Mutating a nanobody against Burkholderia 2-oxoglutarate dehydrogenase

Target sequence, possibly a single domain of the enzyme: MQVQDLTGASLDDWVAVAEGHDAPRADASGCTSIRSAGGAPAPFAPSTSWTDGGPIVERLPFAAFERDGGHGAWRAVLHRAVPAAGERCTFNQSGSTLLIAAMRTLVASTFGDDVPDLDMARPR

Starting nanobody: QVQLVESGGGLVQPGGSLRLSCAASGITSDYYIMGWYRQAPGKQRELVARSSWNGIIDYADSVKGRFTISRDNDKSTVYLQMNSLKPEDTAVYYCNIVWVDDETGELASSWGQGTQVTVSS

Predicted complex (target, then binder):
């Protein structure tokens, strides 16, 4: 699946992996769940919740958030040092909201433009 | 059933070097993330270094310039070269793998048993 097509729980799952959480688990409703320090599972919805997504956006070196053309999309731009390249690389993705664009850009900066498909219908 | 076998830990003097290795068995996909975490006594487990299938590598700030992760995809093995070791690097080092299970389509993870690294004069 292309990162540009990730949305909902599948996007949130890959964000959890990018952020260094253990493999995320779907809760009973199929929403992404992670374990924080202290071991209790908690909902994790950074692509739709500013409570979860805002701290990530603030921490990462996003260079820009832009309205993309006349179609109401967002573009997020992130610069990241890539040790193998010996220089900073630019990552950007689009989304219907700022959080979606930002979270896709984080995932792309971590795993590239493609990730394996997830079956989001099964509990984890 | 992905299993991880870690090796290479031990006791070393400050300024010394160690090389950790971790071999995965049972992985059937090229799309996996392998890396190293560490846990010092009384502290939470923290990321040290991680390599994804596309060649992007993440390091903790505390180890940048001193540690190098490398990956041998043919052997499903990752290595952590640890140079200029400090007493603060003393911890149990755990190998981790994250992948998407081909049969279930779900994210899965596995952890090694841990290998002790002790940096002491």
């Amino acid at each position: 699946m292309q990162v540009q097509d990730l949305t909902g729980a599948s996007l949130d799952d890959w964000v959890a992996v990018a952020e260094g959480h253990d493999a995320p688990r779907a809760d009973a409703s199929g929403c992404t769940s992670i374990r924080s320090a202290g071991g209790a599972p908690a909902p994790f919805a950074p692509s739709t919740s500013w409570t979860d997504g805002g701290p990530i956006v603030e921490r990462l070196p996003f260079a820009a958030f832009e309205r993309d053309g006349g179609h109401g999309a967002w573009r997020a731009v992130l610069h990241r040092a890539v040790p193998a390249a010996g220089e900073r690389c630019t990552f950007n993705q689009s989304g219907s909201t700022l959080l979606i664009a930002a979270m896709r850009t984080l995932v792309a900066s971590t795993f590239g433009d493609d990730v394996p498909d997830l079956d989001m219908a099964r509990p984890r | 059933q992905v299993q991880l076998v870690e090796s290479g830990g031990g006791l070393v003097q400050p300024g010394g070097s160690l090389r950790l290795s971790c071999a995965a068995s049972g992985i059937t996909s090229d799309y996996y993330i392998m890396g190293w975490y560490r846990q010092a006594p009384g502290k939470q487990r923290e990321l040290v270094a991680r390599s994804s299938w596309n060649g992007i590598i993440d390091y903790a700030d505390s180890v940048k310039g001193r540690f190098t992760i490398s990956r041998d995809n043919d052997k499903s093995t990752v290595y952590l070269q640890m140079n200029s070791l400090k007493p603060e690097d003393t911890a149990v080092y755990y190998c981790n793998i994250v992948w998407v299970d081909d049969e279930t389509g779900e994210l899965a993870s596995s952890w090694g048993q841990g290998t002790q690294v002790t940096v002491s004069s």

The site on the target comprised helical residues around W14 and F111, the G20 to P24 loop, the P116 to D119 loop and a strand bearing R80. At the start, nanobody W53 lay against target W14, F111 and P116, with CDR3 reaching both loops. Numbering runs sequentially along each chain, without an antibody scheme. Binding was never measured; every structure and effect here came from a predictive model.

The first candidate, Y59Q/V100N, was computed to be strongly unfavorable. CDR2 Y59 had only grazed target P83, whereas CDR3 V100 had rested on target W14, P116 and L118. No reliable complex emerged. A polar amide may have suited that hydrophobic patch poorly, though the two mutations could not be separated.

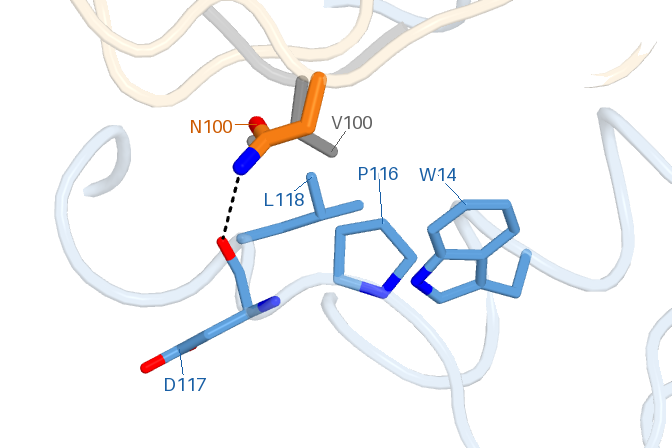
V100N near target W14, P116 and L118, with the old side chain gray, the new one orange and the target blue. The close-ups each come from a single predicted structure, whose polar contacts are dashed; a bond that most other predictions lack is treated as absent in the text.

G105D/E106P, both in CDR3, was computed to be unfavorable. D105 traded a backbone hydrogen bond with target D119 for a salt bridge to target R25. P106 settled against target L118, A121 and R122, while nanobody V100 left L118. The new contacts apparently did not repay those lost.

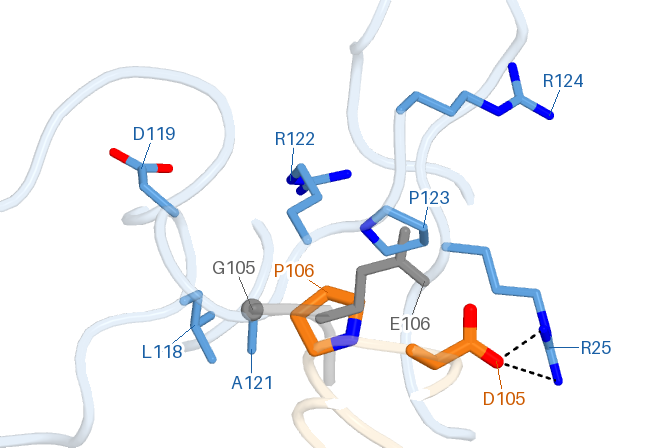
G105D/E106P near target R25, L118, D119 and R122.

For R50Q/S109P, the computed effect was strongly unfavorable, and the placement was uncertain. CDR2 R50 had hydrogen-bonded to the backbone of target V17 and A18, and CDR3 S109 to target D22. Glutamine has less reach than arginine and proline has no donor, so either could have been costly.

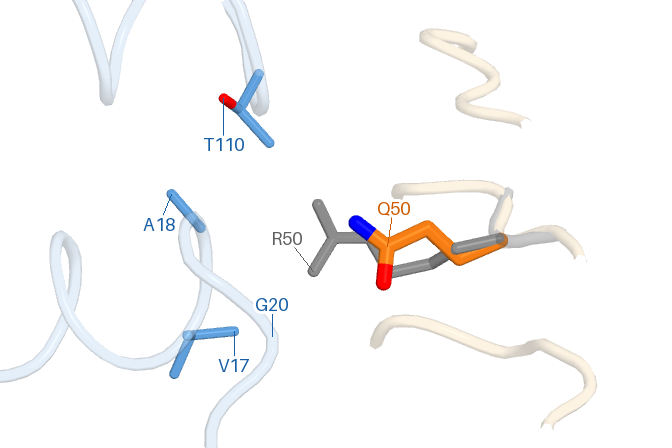
R50Q, overlaid on the earlier pose, near target V17, A18 and G20.

V100L/G105I was computed to be highly unfavorable. L100 kept target P116 but lost W14 and L118, suggesting that shape mattered as well as hydrophobicity. I105 touched target A121 instead of bonding to D119, and nanobody S109 lost its bond to target D22.

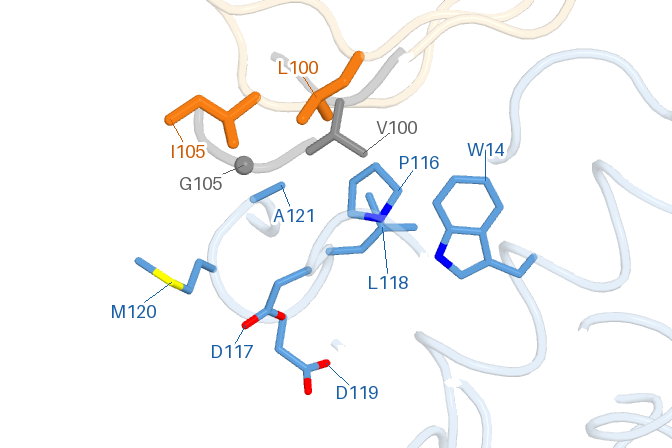
V100L/G105I near target W14, P116, D119 and A121.

In CDR2, I56F/D58Q was computed to be favorable and became the working design. Isoleucine had touched target T110; the broader phenylalanine ring also covered target R80. That may have offset the salt bridge D58 had made with R80, since Q58 only skimmed target A18 to G20.

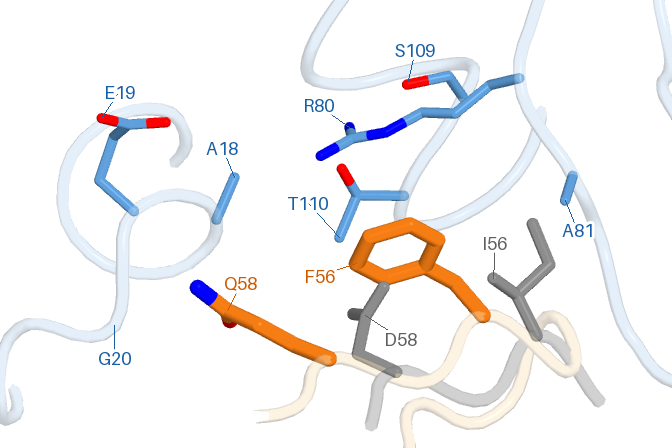
I56F/D58Q near target A18, R80 and T110.

R50M/V100I came out as strongly unfavorable in the computation, with no dependable pose. Methionine could not reproduce the R50 side chain's hydrogen bond to the backbone of target V17. Isoleucine added bulk near target P116 and L118, but its share of the loss was unknown.

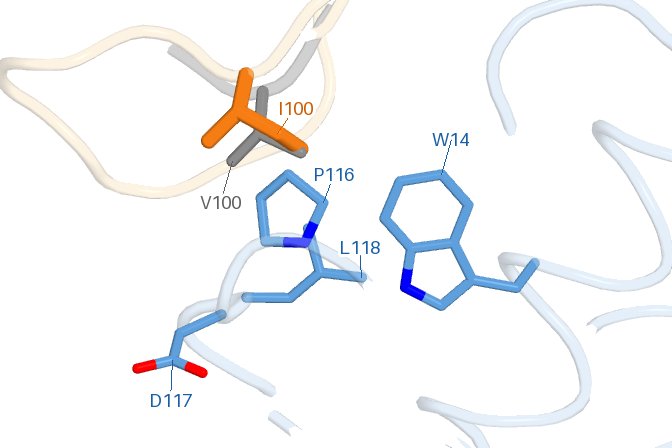
V100I near target W14, P116 and L118.

I33L/V98I was computed to be favorable and was carried forward. In CDR1, L33 met target F111 as isoleucine had, and CDR3 I98, like valine, only brushed the target near V17. The clearer changes lay elsewhere: framework Y37 and L47 closed onto target G20, and nanobody N54 regained a backbone bond to target F111, while R50 and S52 lost contacts. A small reseating of the nanobody may have explained the gain.

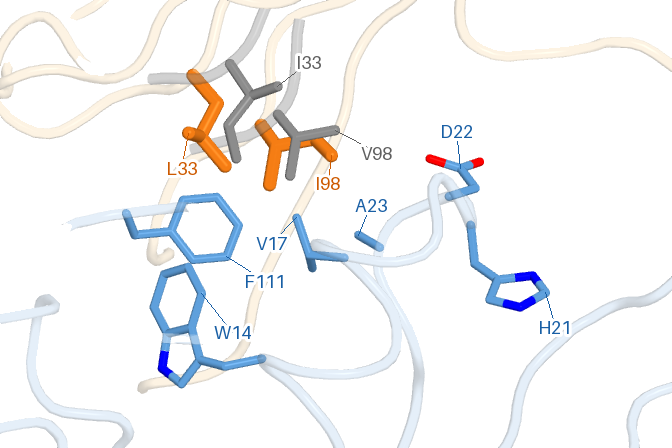
I33L/V98I near target V17, H21, A23 and F111.

The computed result for G105R/L107N was very unfavorable. R105 kept the backbone bond to target D119 and added one to D117. CDR3 L107 had lain among target D13, W14, A23, P24 and L118; asparagine bonded to D13 and touched W14 and V17 but left the rest. Losing that nonpolar cover was the likelier cost.

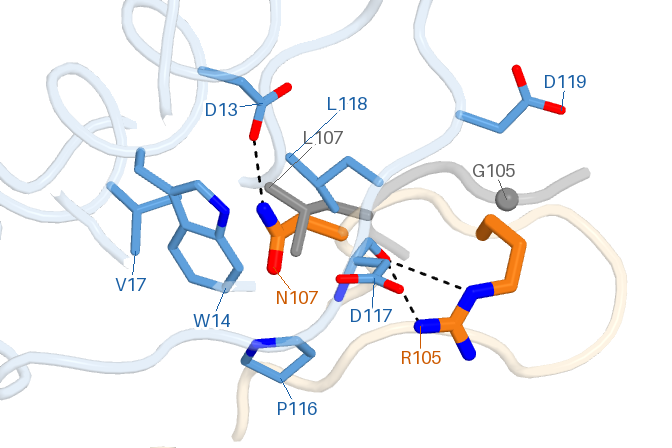
G105R/L107N near target D13, W14, D117 and D119.

L107I/S109I was also computed to be strongly unfavorable. I107 retained most of leucine's neighbors, but I109 put hydrocarbon against target D22 where serine had offered a hydrogen bond. Framework Y37 and L47 also came away from target G20, so the hold on that loop had probably weakened.

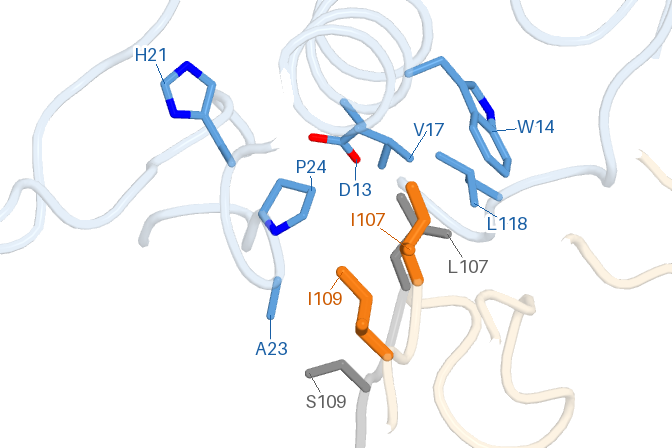
L107I/S109I near target W14, A23, P24 and L118.

With I98H/L107V, the computed change was sharply unfavorable. H98 gained contact with target V17 and a bond to the H21 backbone. The shorter V107 reached V17 but left target D13 and A23, and the framework again lost ties to target G20. The histidine's extra contacts evidently did not compensate.

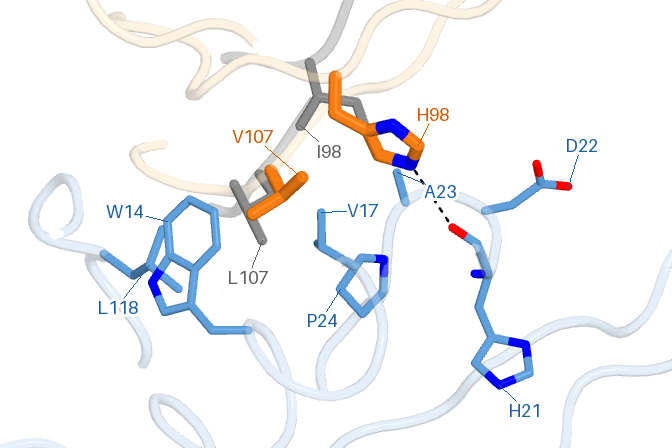
I98H/L107V near target W14, V17, H21 and P24.

V100K/S109N was computed to be strongly unfavorable. Lysine bonded to the backbone of target D117 but abandoned L118. N109 touched target A23 without bonding to D22, and framework W111 lost its D22 bond too. Being polar was seemingly not enough to replace serine.

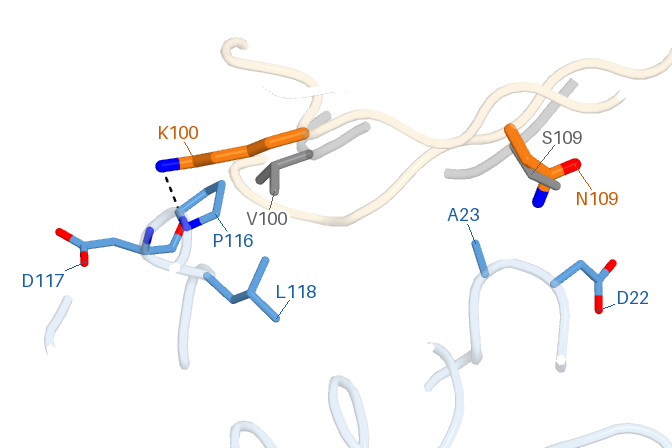
V100K/S109N near target D22, A23, D117 and L118.

A strongly unfavorable effect was computed for L107P/S109G, which could not be placed reliably. The pair removed both the leucine lying on target W14 and the hydroxyl facing target D22, and may also have altered the CDR3 backbone.

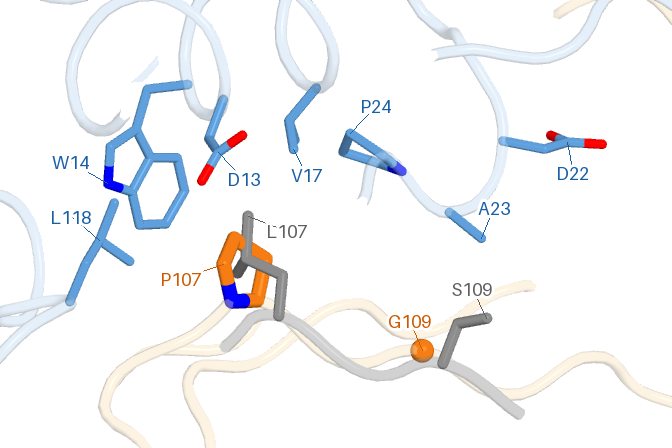
L107P/S109G near target W14, D22, P24 and L118.

V100Q/S109W was computed to be heavily unfavorable. Like lysine, Q100 reached the backbone of target D117 and left L118. W109 spread across target D22 to P24 without the hydrogen bond, while nanobody L107 lost target D13 and P24, perhaps crowded out by the indole.

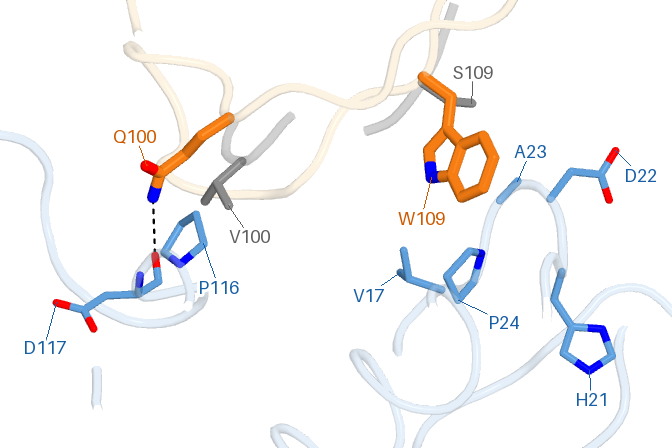
V100Q/S109W near target D22, P24, P116 and D117.

G105R/E106R was computed to be about neutral and was not kept. R105 again bonded to the backbone of target D117 and D119, and R106 formed a salt bridge with target D13. Nanobody Y37 and F56 shed some packing, possibly canceling these gains. The result suggested that L107N had been the main liability in G105R/L107N.

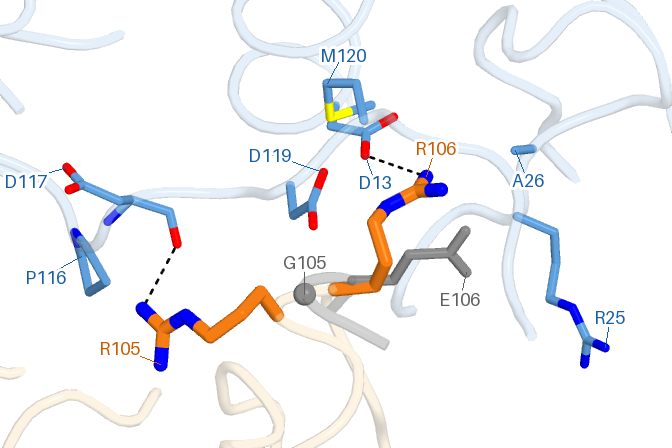
G105R/E106R near target D13, D117, D119 and M120.

T104V/S109Y was computed to be unfavorable. CDR3 position 104 went from grazing target D119 to having no consistent partner. Y109 lay on target A23, and both positions 109 and 111 of the nanobody lost hydrogen bonds to target D22. A new salt bridge from framework R45 to D22 may have softened the loss.

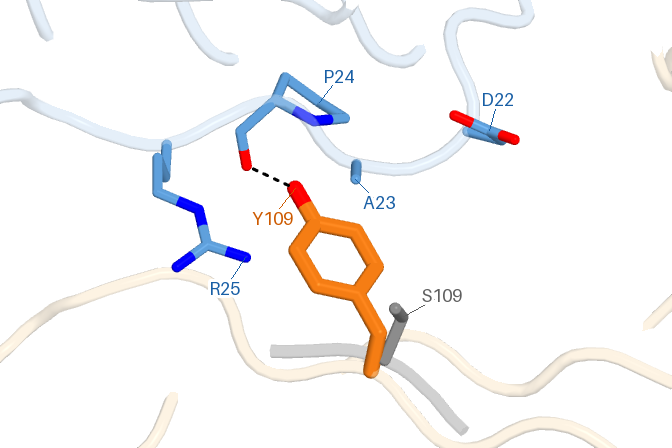
S109Y near target D22, A23 and P24.

For F56I/Q58N, the computed outcome was unfavorable. In the working design, F56 had come to span target F91 and S109 to G112; isoleucine reached only T110. The shorter N58 lost glutamine's bond to the backbone of target A18. Both changes fitted a need for reach on this side of CDR2.

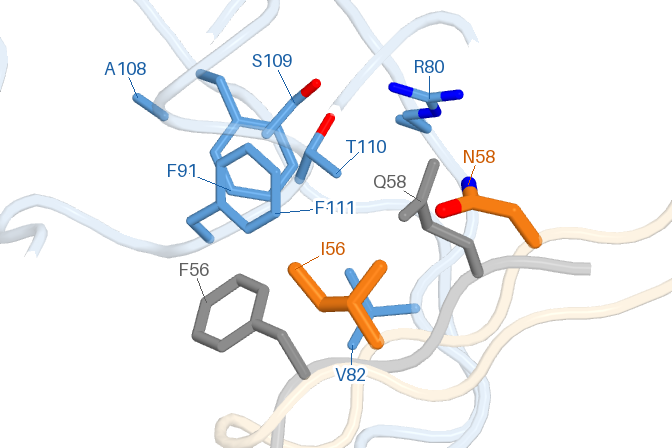
F56I/Q58N near target R80, F91, T110 and F111.

F56W/L107K was computed to be strongly unfavorable and gave no trustworthy pose. Lysine brought a charge to leucine's largely nonpolar seat by target W14 and L118. That alone could have explained the result, leaving tryptophan's fit near target T110 unresolved.

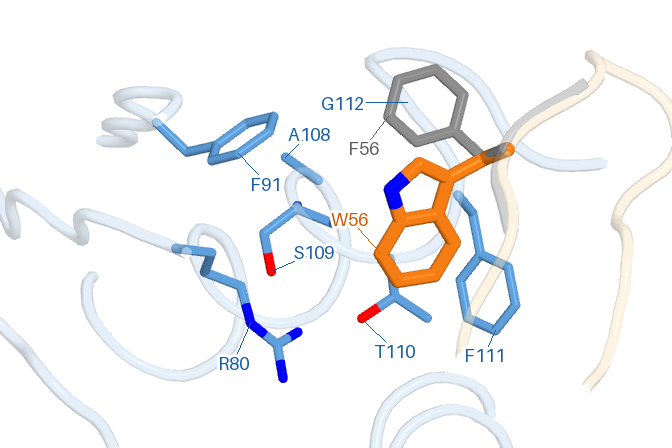
F56W, overlaid on the earlier pose, near target F91, T110 and F111.

G105Y/A108S was computed to be favorable and became the working design. Y105 preserved the backbone bond to target D119 and packed along D117, L118 and D119, surface that glycine had no side chain to cover. CDR3 S108, like alanine, scarcely met target A23. The contacts pointed to tyrosine as the source of the gain, although it was never tried alone.

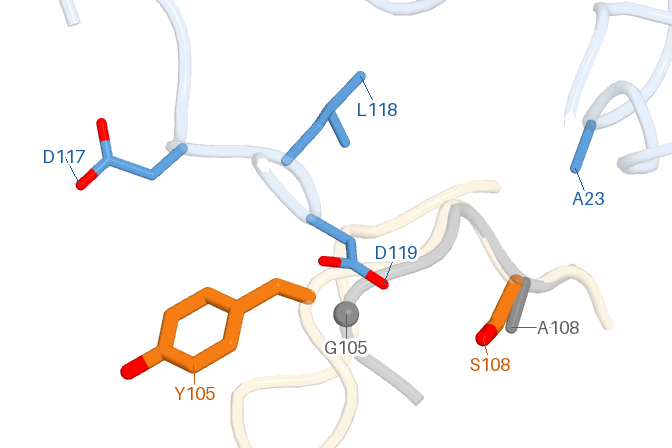
G105Y/A108S near target A23, D117, L118 and D119.

That candidate was the best overall. It carried I33L/I56F/D58Q/V98I/G105Y/A108S, had a confidently modelled interface and was computed to be far more favorable than the start.

Final nanobody: QVQLVESGGGLVQPGGSLRLSCAASGITSDYYLMGWYRQAPGKQRELVARSSWNGFIQYADSVKGRFTISRDNDKSTVYLQMNSLKPEDTAVYYCNIIWVDDETYELSSSWGQGTQVTVSS

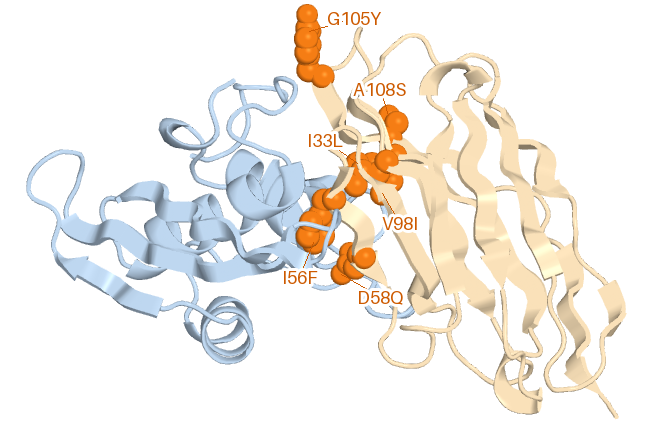
The final complex, with the target pale blue, the nanobody pale orange and the mutated side chains as orange spheres.

Taken together, the predictions favored nonpolar cover of target W14, V17, F111, P116 and L118, supplied by nanobody L33, W53, V100 and L107. Every candidate that replaced V100 or L107 fared much worse, even with a similar side chain, though each carried a second mutation. Aromatic rings were favored at the flanks: F56 by target R80 and T110, and Y105 along target D117 to D119, with its backbone bond intact. Around target V17 to D22, the predictions favored well-placed donors: R50 and Y37 for the backbone, and the small S109, with N96 and W111, for the D22 carboxylate. They argued against polar or charged residues at 100 and 107, against giving up R50 or S109, and against counting on a new salt bridge to repay lost packing or hydrogen bonds.